Interviewer: The target is a DUF3806 domain-containing protein from Intrasporangium chromatireducens, possibly just one domain of it: MAVFGPSGFDEPQNLAELLHRHERLASWLAADGRALRHDRAGVAEVDSLLDGWRDDREIGPMVGNEVGPYLGCVVVDAVPEAHWSVRPNGQPVVSVAGQELNVIEIVARRLDTGHPRLPDVLDGATERR

The starting binder is a nanobody, numbered sequentially along its chain: QVQLQESGGGLVQPGGSLRLSCAASGDTSGIGVVGWYRQAPGHQRELVAVKIGRRSTGYTESVKGRFTISRDNARKMVYLQMNSLKPEDTAVYYCNADSSSWRGGYFYRDDYWGQGTQVTVSS

Structure prediction before any mutation:
């Protein structure tokens, strides 16, 4: 099922509402006895799971697709001027102080290299104006 | 599109074992999470086992130590090995697979389910 795209706005949902659906990520945490929080502590907890998935070619792309939007939503909630936008390739990004955070690529890089840590991304965004 | 078909269910005595198989067909390259759920009459469908990527697994408390989920990507198979079976394990067992992808400017979340296989544990 398509969650969003160029033609997905005929339904009574906006881009931010579509991106707030984190049921899969929540179920992944629930399988480990955890609940998904929508704050810095939640971002830190999700970040701690990513070390277990480094080098995992089966899950890596899916992790980016599920964790990226989650990170973006926490940034948008925490930073008043932050907002979602969509790149020409359909990928969502968070705009903060004139810079784009491609949250899906950020998570992919975190899995690949170990950096940036996701709480650091959130902290960096909250320190911008 | 992915299609899932379970097999390996049946009637077994308490203490016995069964191995459920789930054959996947179609383009399975984007599937990163596989799982088994079960539903007994009059109950909600519940998670039994989940495998996230290559190494992460989770189990509902009542089956830990007795059930093992595994995946063979070359054969496009997902398995549930069920040991030390109890009457309360009686249910229809469903194979599940999840994927997500970006294509054509759209984000897709796909959730695939098999038709189910009956497991009956009875003395």
């Amino acid at each position: 099922m398509a969650v969003f795209g160029p033609s997905g706005f005929d339904e009574p949902q906006n881009l931010a509402e579509l991106l707030h659906r984190h049921e899969r990520l929540a179920s992944w945490l629930a399988a480990d006895g955890r609940a998904l929080r929508h704050d810095r502590a939640g971002v830190a907890e999700v970040d701690s799971l990513l070390d277990g998935w480094r080098d995992d070619r089966e899950i890596g792309p899916m992790v980016g697709n599920e964790v990226g939007p989650y990170l973006g939503c926490v940034v948008v909630d925490a930073v008043p001027e932050a907002h979602w936008s969509v790149r020409p390739n359909g990928q969502p990004v968070v705009s903060v102080a004139g810079q784009e955070l491609n949250v899906i690529e950020i998570v992919a890089r975190r899995l690949d290299t170990g950096h940036p840590r996701l709480p650091d991304v959130l902290d960096g965004a909250t320190e911008r104006r | 599109q992915v299609q899932l078909q379970e097999s390996g269910g049946g009637l077994v005595q308490p203490g016995g074992s069964l191995r459920l198989s789930c054959a996947a067909s179609g383009d399975t390259s984007g599937i990163g999470v596989v799982g088994w759920y079960r539903q007994a009459p009059g109950h909600q469908r519940e998670l039994v086992a989940v495998k996230i990527g290559r190494r992460s697994t989770g189990y509902t408390e009542s089956v830990k130590g007795r059930f093992t989920i595994s995946r063979d990507n070359a054969r496009k198979m997902v398995y549930l090995q069920m040991n030390s079976l109890k009457p309360e394990d009686t249910a229809v067992y469903y194979c599940n697979a999840d994927s997500s992808s970006w294509r054509g400017g759209y984000f897709y979340r796909d959730d695939y389910w098999g038709q189910g296989t009956q497991v009956t544990v009875s003395s």

How does it sit?

Designer: Every structure and binding outcome here is a prediction, with no measurement behind it. The binder's Val33 in CDR1 and Ile52 in CDR2 rest on target Trp28, with Ile52 also reaching target Trp53 and Ile59. Framework Arg71 and Asn73 hold target Glu58. CDR3 pairs its backbone with the target's N-terminal strand and reaches target Arg24, Asn65 and Glu66. This design is our initial reference.

Interviewer: Take G58V with F107Y. Gly58 in CDR2 grazes target Ala31, while Phe107 in CDR3 pairs with the backbone of target Val3 and Phe4 and lies against Asn65. Do these substitutions impair binding?

Designer: Yes, predicted binding is severely impaired, and no reliable pose emerges. Valine may crowd target Ala31, but this step cannot separate the two changes.

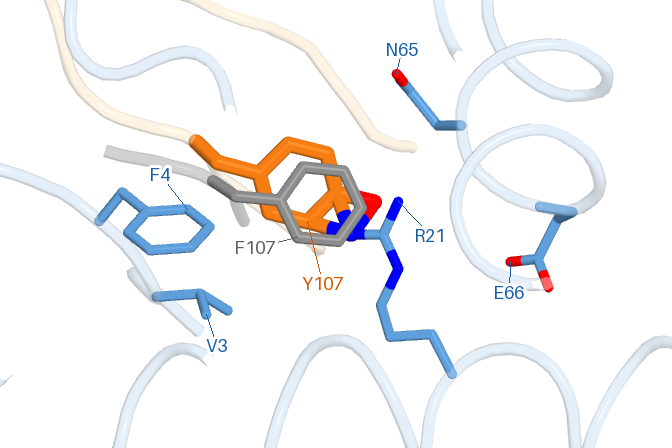
F107Y near target Val3, Phe4, Asn65 and Glu66, with the old side chain gray, the new one orange and target residues blue. Dashes in these pictures mark polar contacts in a single prediction; the text goes by what most predictions agree on, which may be fewer bonds.

Interviewer: Next, F107Y comes with D98Q. Asp98 in CDR3 leans on target Arg24. Where does this variant land relative to the reference?

Designer: Above it in predicted binding, so it becomes the reference. Gln98 hydrogen-bonds to target Arg24 and Trp28, perhaps thanks to its longer reach. Tyr107 keeps the contact with target Asn65 but loses the strand pairing, and binder Leu47 and Tyr59 pick up target Ala31. Since tyrosine is tolerated here, Val58 looks the likelier problem earlier.

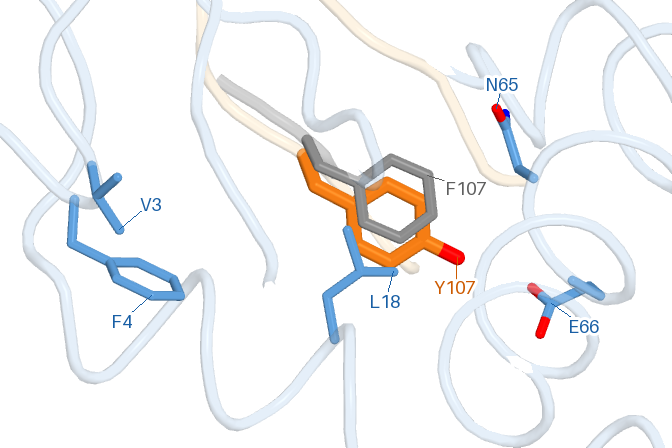
F107Y beside target Val3, Phe4, Asn65 and Glu66.

Interviewer: Gly53 in CDR2 skims target Asp56, Glu58 and Ile59, and Tyr107 rests on target Asn65. Does G53A with Y107L improve binding?

Designer: No, predicted binding is worse. Ala53 touches target Trp53 and Ile59, and Leu107 pairs with target Val3, while binder Lys64 loses a salt bridge to target Asp32. The contacts don't clearly explain the decline.

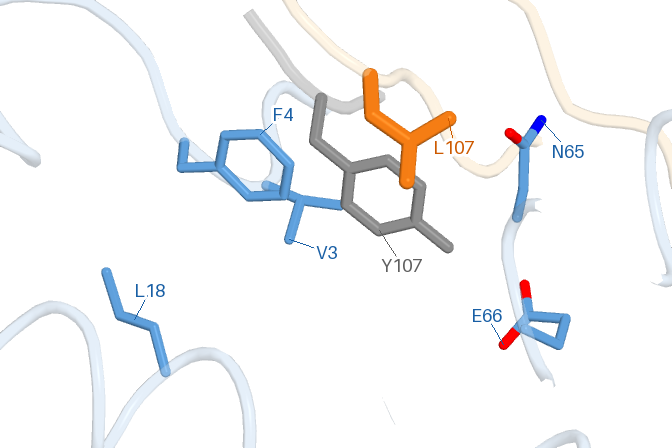
Y107L among target Val3, Phe4 and Asn65.

Interviewer: Ile52 nestles against target Trp28, Trp53 and Ile59, and Tyr106 in CDR3 now touches target Phe9. Is I52S with Y106H likely to strengthen binding?

Designer: No, it is expected to weaken it greatly, and the model finds no convincing pose. Small, polar serine would probably leave that hydrophobic patch poorly covered, though histidine may contribute.

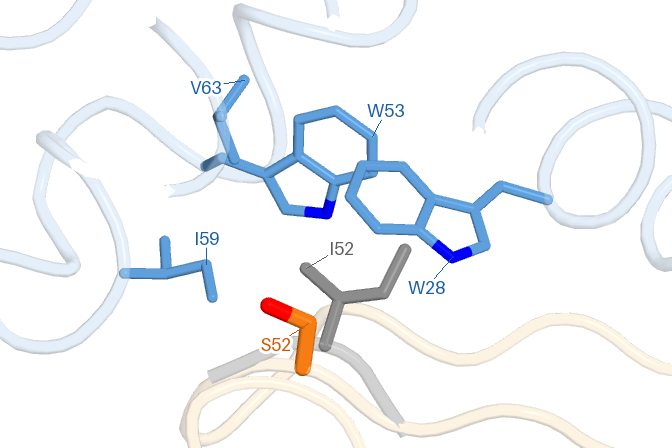
I52S laid onto the earlier pose, with target Trp28, Trp53 and Ile59.

Interviewer: Could G104T with Y106I give a tighter hold? Gly104 in CDR3 has no lasting target contact, and Tyr106 lies on target Phe9.

Designer: No, the modelled hold is looser. Thr104 finds no partner, and Ile106 meets target Gly5 instead. Two beta-branched residues may restrict the loop's shape.

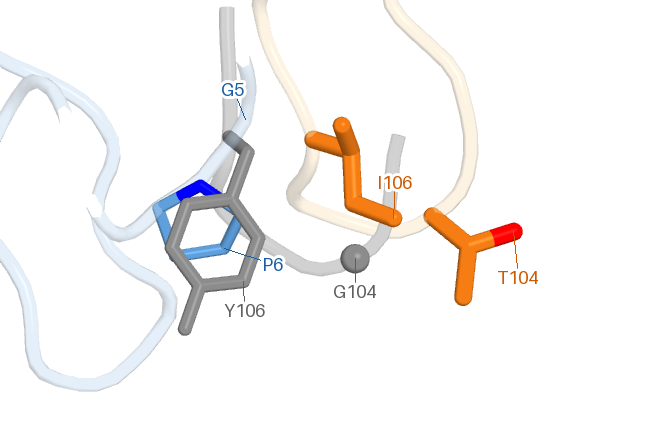
Y106I and G104T near target Gly5 and Pro6, with the old binder laid onto the new pose.

Interviewer: Ser56 in CDR2 hydrogen-bonds to target Trp53 and the backbone of target Gly52. Does S56N, together with Y107K beside target Asn65, impair binding?

Designer: Yes, drastically in the prediction, with no dependable pose. Asparagine may not fit serine's bonding geometry, and lysine swaps a ring for a positive charge near target Arg21.

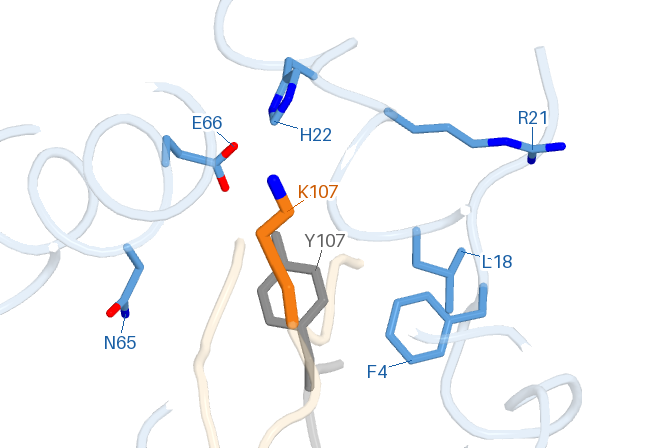
Y107K with target Phe4, Arg21, Asn65 and Glu66.

Interviewer: Ser99 in CDR3 bonds through its backbone to target Arg24. Where does S99K land when paired with Y107L, again replacing the ring on target Asn65?

Designer: Far below the reference, with no credible predicted pose. Leu107 allowed a pose before, so I suspect the lysine, whose charge could repel target Arg24.

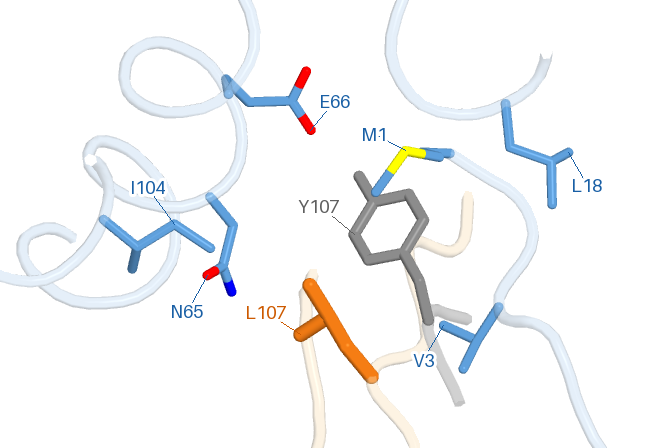
Y107L with target Val3, Leu18, Asn65 and Glu66.

Interviewer: Does G53Y with S101Q improve binding? Gly53 lies by target Asp56, Glu58 and Ile59, and Ser101 in CDR3 just brushes target Asn65.

Designer: No, computed binding is much worse, and the complex has no trustworthy pose. There is probably no room for a ring at 53, although glutamine's role is unresolved.

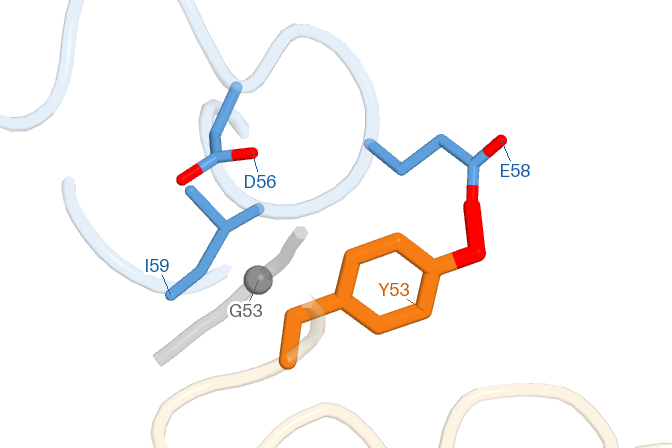
G53Y beside target Asp56, Glu58 and Ile59.

Interviewer: Ser56 bonds to target Gly52 and Trp53, and Tyr106 contacts target Phe9. Is S56T with Y106A likely to strengthen binding?

Designer: Yes, the predicted gain is large, and this becomes the reference. Thr56 keeps the bond to target Trp53, while Ala106 only skims the target's N-terminal stretch. Binder Val50 gains target Ala31, and Trp102 gains target Phe4. Tyr107 now pairs with target Val3 and Phe4 and bonds to Glu66. A smaller residue at 106 may let CDR3 settle against the strand, but threonine could share the credit.

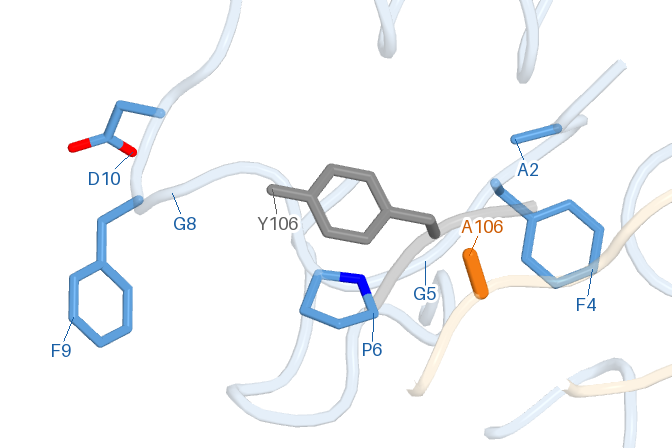
Y106A along target Ala2, Phe4, Gly5, Pro6 and Phe9.

Interviewer: Could G53T with G58I tighten the hold? These glycines lightly touch the target around Ile59 and Ala31, respectively.

Designer: No, the predicted hold is far looser, without a settled pose. Every enlargement at either position has come in a poorer variant, suggesting that CDR2 needs close approach or glycine's backbone freedom.

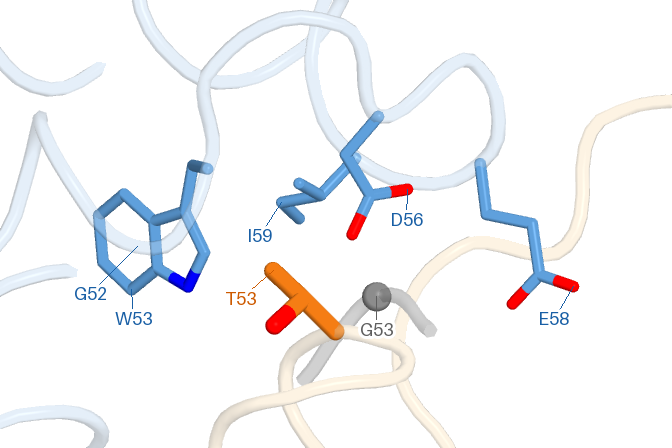
G53T laid onto the earlier pose, near target Trp53, Asp56, Glu58 and Ile59.

Interviewer: Ile52 covers target Trp28, Trp53 and Ile59, and Tyr108 in CDR3 lies on target Met1 and Ala2. Does I52V with Y108D impair binding?

Designer: Yes, the computed loss is large. Val52 no longer reaches target Trp53, Asp108 makes no stable contact, and Tyr107 loses its pairing with target Val3. Both substitutions remove nonpolar surface, which plausibly loosens both patches.

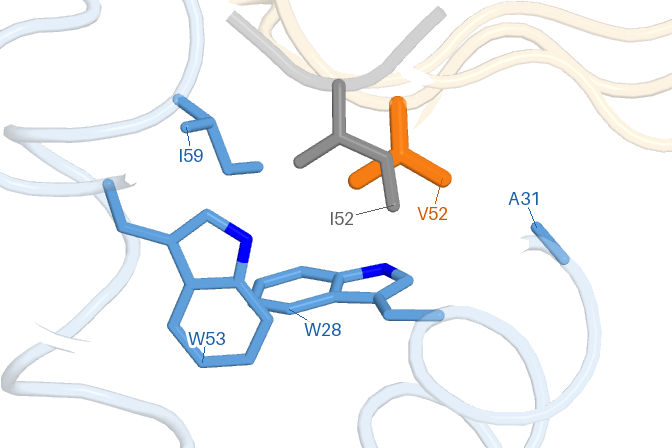
I52V against target Trp28, Trp53 and Ile59.

Interviewer: Thr56 bonds to target Trp53, and Tyr107 links the target's strand with Asn65 and Glu66. Where does T56F with Y107V land?

Designer: Far below the reference in predicted binding. The pose shifts: Phe56 touches target Trp53 without a hydrogen bond, Val107 moves to target Leu18, and Tyr108 leaves target Met1 and Ala2. Losing the hydroxyl at 56 or the ring at 107 could be responsible.

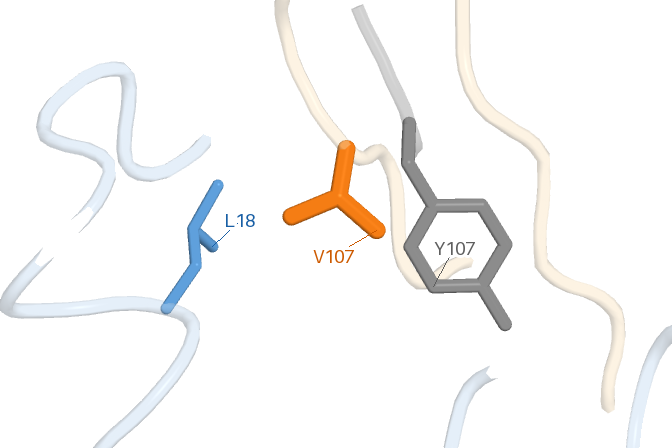
Y107V near target Leu18, with the old binder laid onto the new pose.

Interviewer: Arg55 in CDR2 bonds to the backbone of target Gly52 and Arg54. Does R55D improve binding alongside Y107F, which removes the hydroxyl facing target Glu66?

Designer: No, it's predicted to be roughly neutral, so the reference stays. The pose shifts, with Asp55 bonding backbone to backbone with target Gly52, and Phe107 pairing with target Gln13 and touching Leu18 and Asn65. New contacts may offset the lost ones.

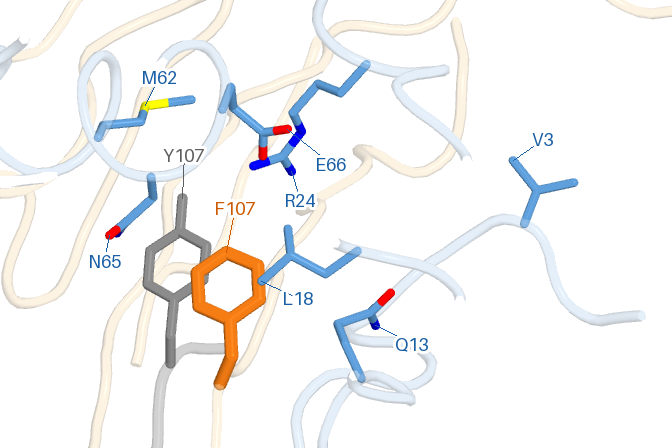
Y107F among target Gln13, Leu18, Asn65 and Glu66.

Interviewer: Ala106 skims the target's N-terminal stretch, and Tyr108 covers target Met1 and Ala2. Is A106P with Y108E likely to strengthen binding?

Designer: No, it is expected to weaken it sharply. Pro106 touches target Pro6, but Glu108 finds no steady partner, and Tyr107 loses target Val3. This echoes Asp108, suggesting that an acid suits this nonpolar spot poorly, though proline may also distort the loop.

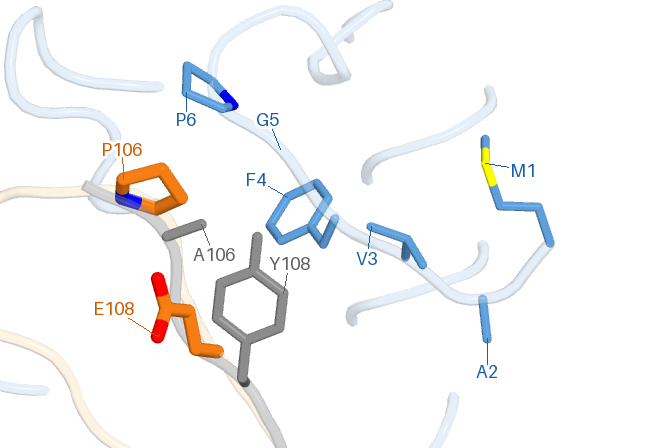
A106P and Y108E along target Met1 through Pro6.

Interviewer: Could S99W with Y107E give a tighter hold? Ser99's backbone holds target Arg24, and Tyr107 contacts target Val3, Phe4, Asn65 and Glu66.

Designer: No, the modelled hold is much looser, and no clear pose forms. Tryptophan, like lysine, may be too large at 99, while glutamate could repel target Glu66.

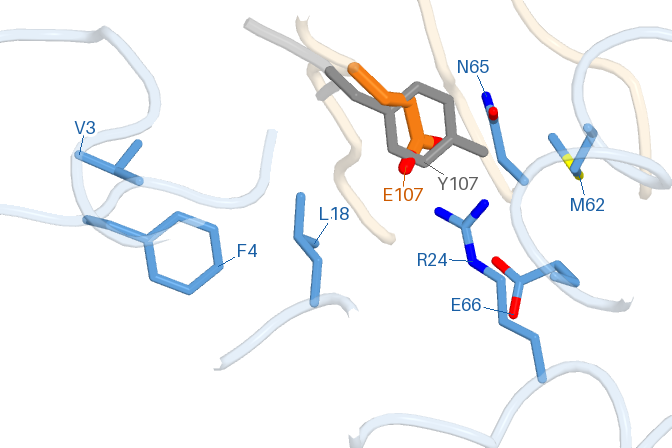
Y107E with target Val3, Phe4, Asn65 and Glu66.

Interviewer: Asp110 in CDR3 bonds through its backbone to target Arg24, and Tyr107 pairs with the target's strand. Does Y107M with D110S impair binding?

Designer: Yes, predicted binding falls. Ser110 keeps the backbone bond, but the pose shifts, with Met107 leaving the strand to touch target Leu18 and Asn65. Flexible methionine may seat less well than a ring, and losing a negative charge near target Arg24 may also matter.

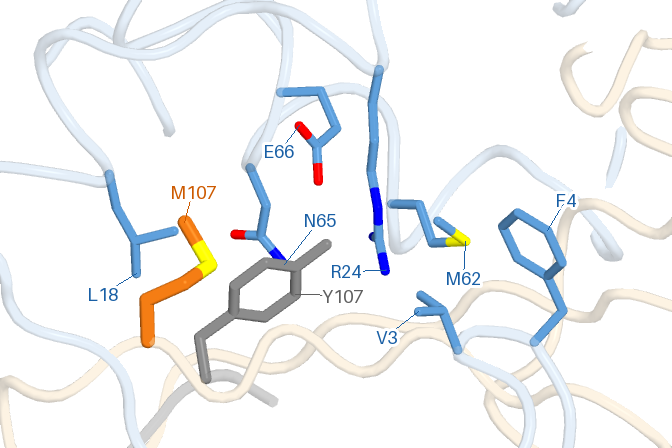
Y107M among target Val3, Leu18, Asn65 and Glu66.

Interviewer: Which design comes out best overall?

Designer: The one carrying S56T, D98Q, Y106A and F107Y. Its predicted binding is far better than the start's, with moderate confidence in the interface. Its sequence is: QVQLQESGGGLVQPGGSLRLSCAASGDTSGIGVVGWYRQAPGHQRELVAVKIGRRTTGYTESVKGRFTISRDNARKMVYLQMNSLKPEDTAVYYCNAQSSSWRGGAYYRDDYWGQGTQVTVSS

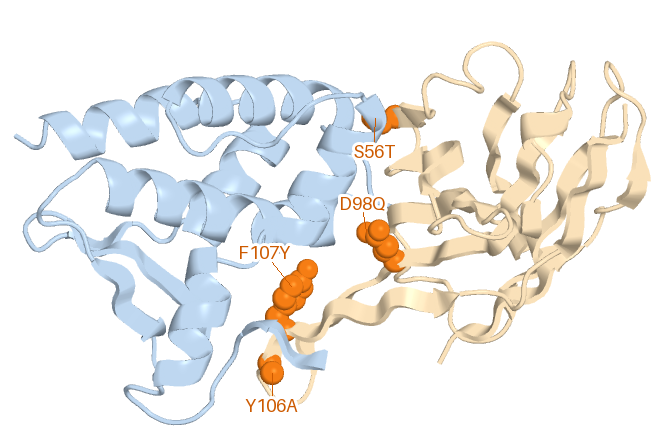
The final complex, with the target pale blue, the binder pale orange and side chains that differ from the start as orange spheres.

Interviewer: What does this target want from a binder?

Designer: The substitutions all come in pairs, so individual preferences are inferences. In CDR2, the predictions favor isoleucine at 52 to cover target Trp28, Trp53 and Ile59, a small hydroxyl side chain at 56 to bond with target Trp53, and glycines at 53 and 58. Framework Arg71 and Asn73 supply partners for target Glu58.

In CDR3, they favor glutamine at 98 reaching target Trp28, small residues at 99 and 106, and aromatic rings at 107 and 108 along the target's N-terminal strand. The best model also has binder Trp102 on target Phe4, with salt bridges from binder Arg109 to target Glu66 and binder Asp111 to target Arg24.

They argue against enlarging the CDR2 glycines, shrinking 52, adding bulk at 56 or 99, and putting charge in place of the rings at 107 and 108.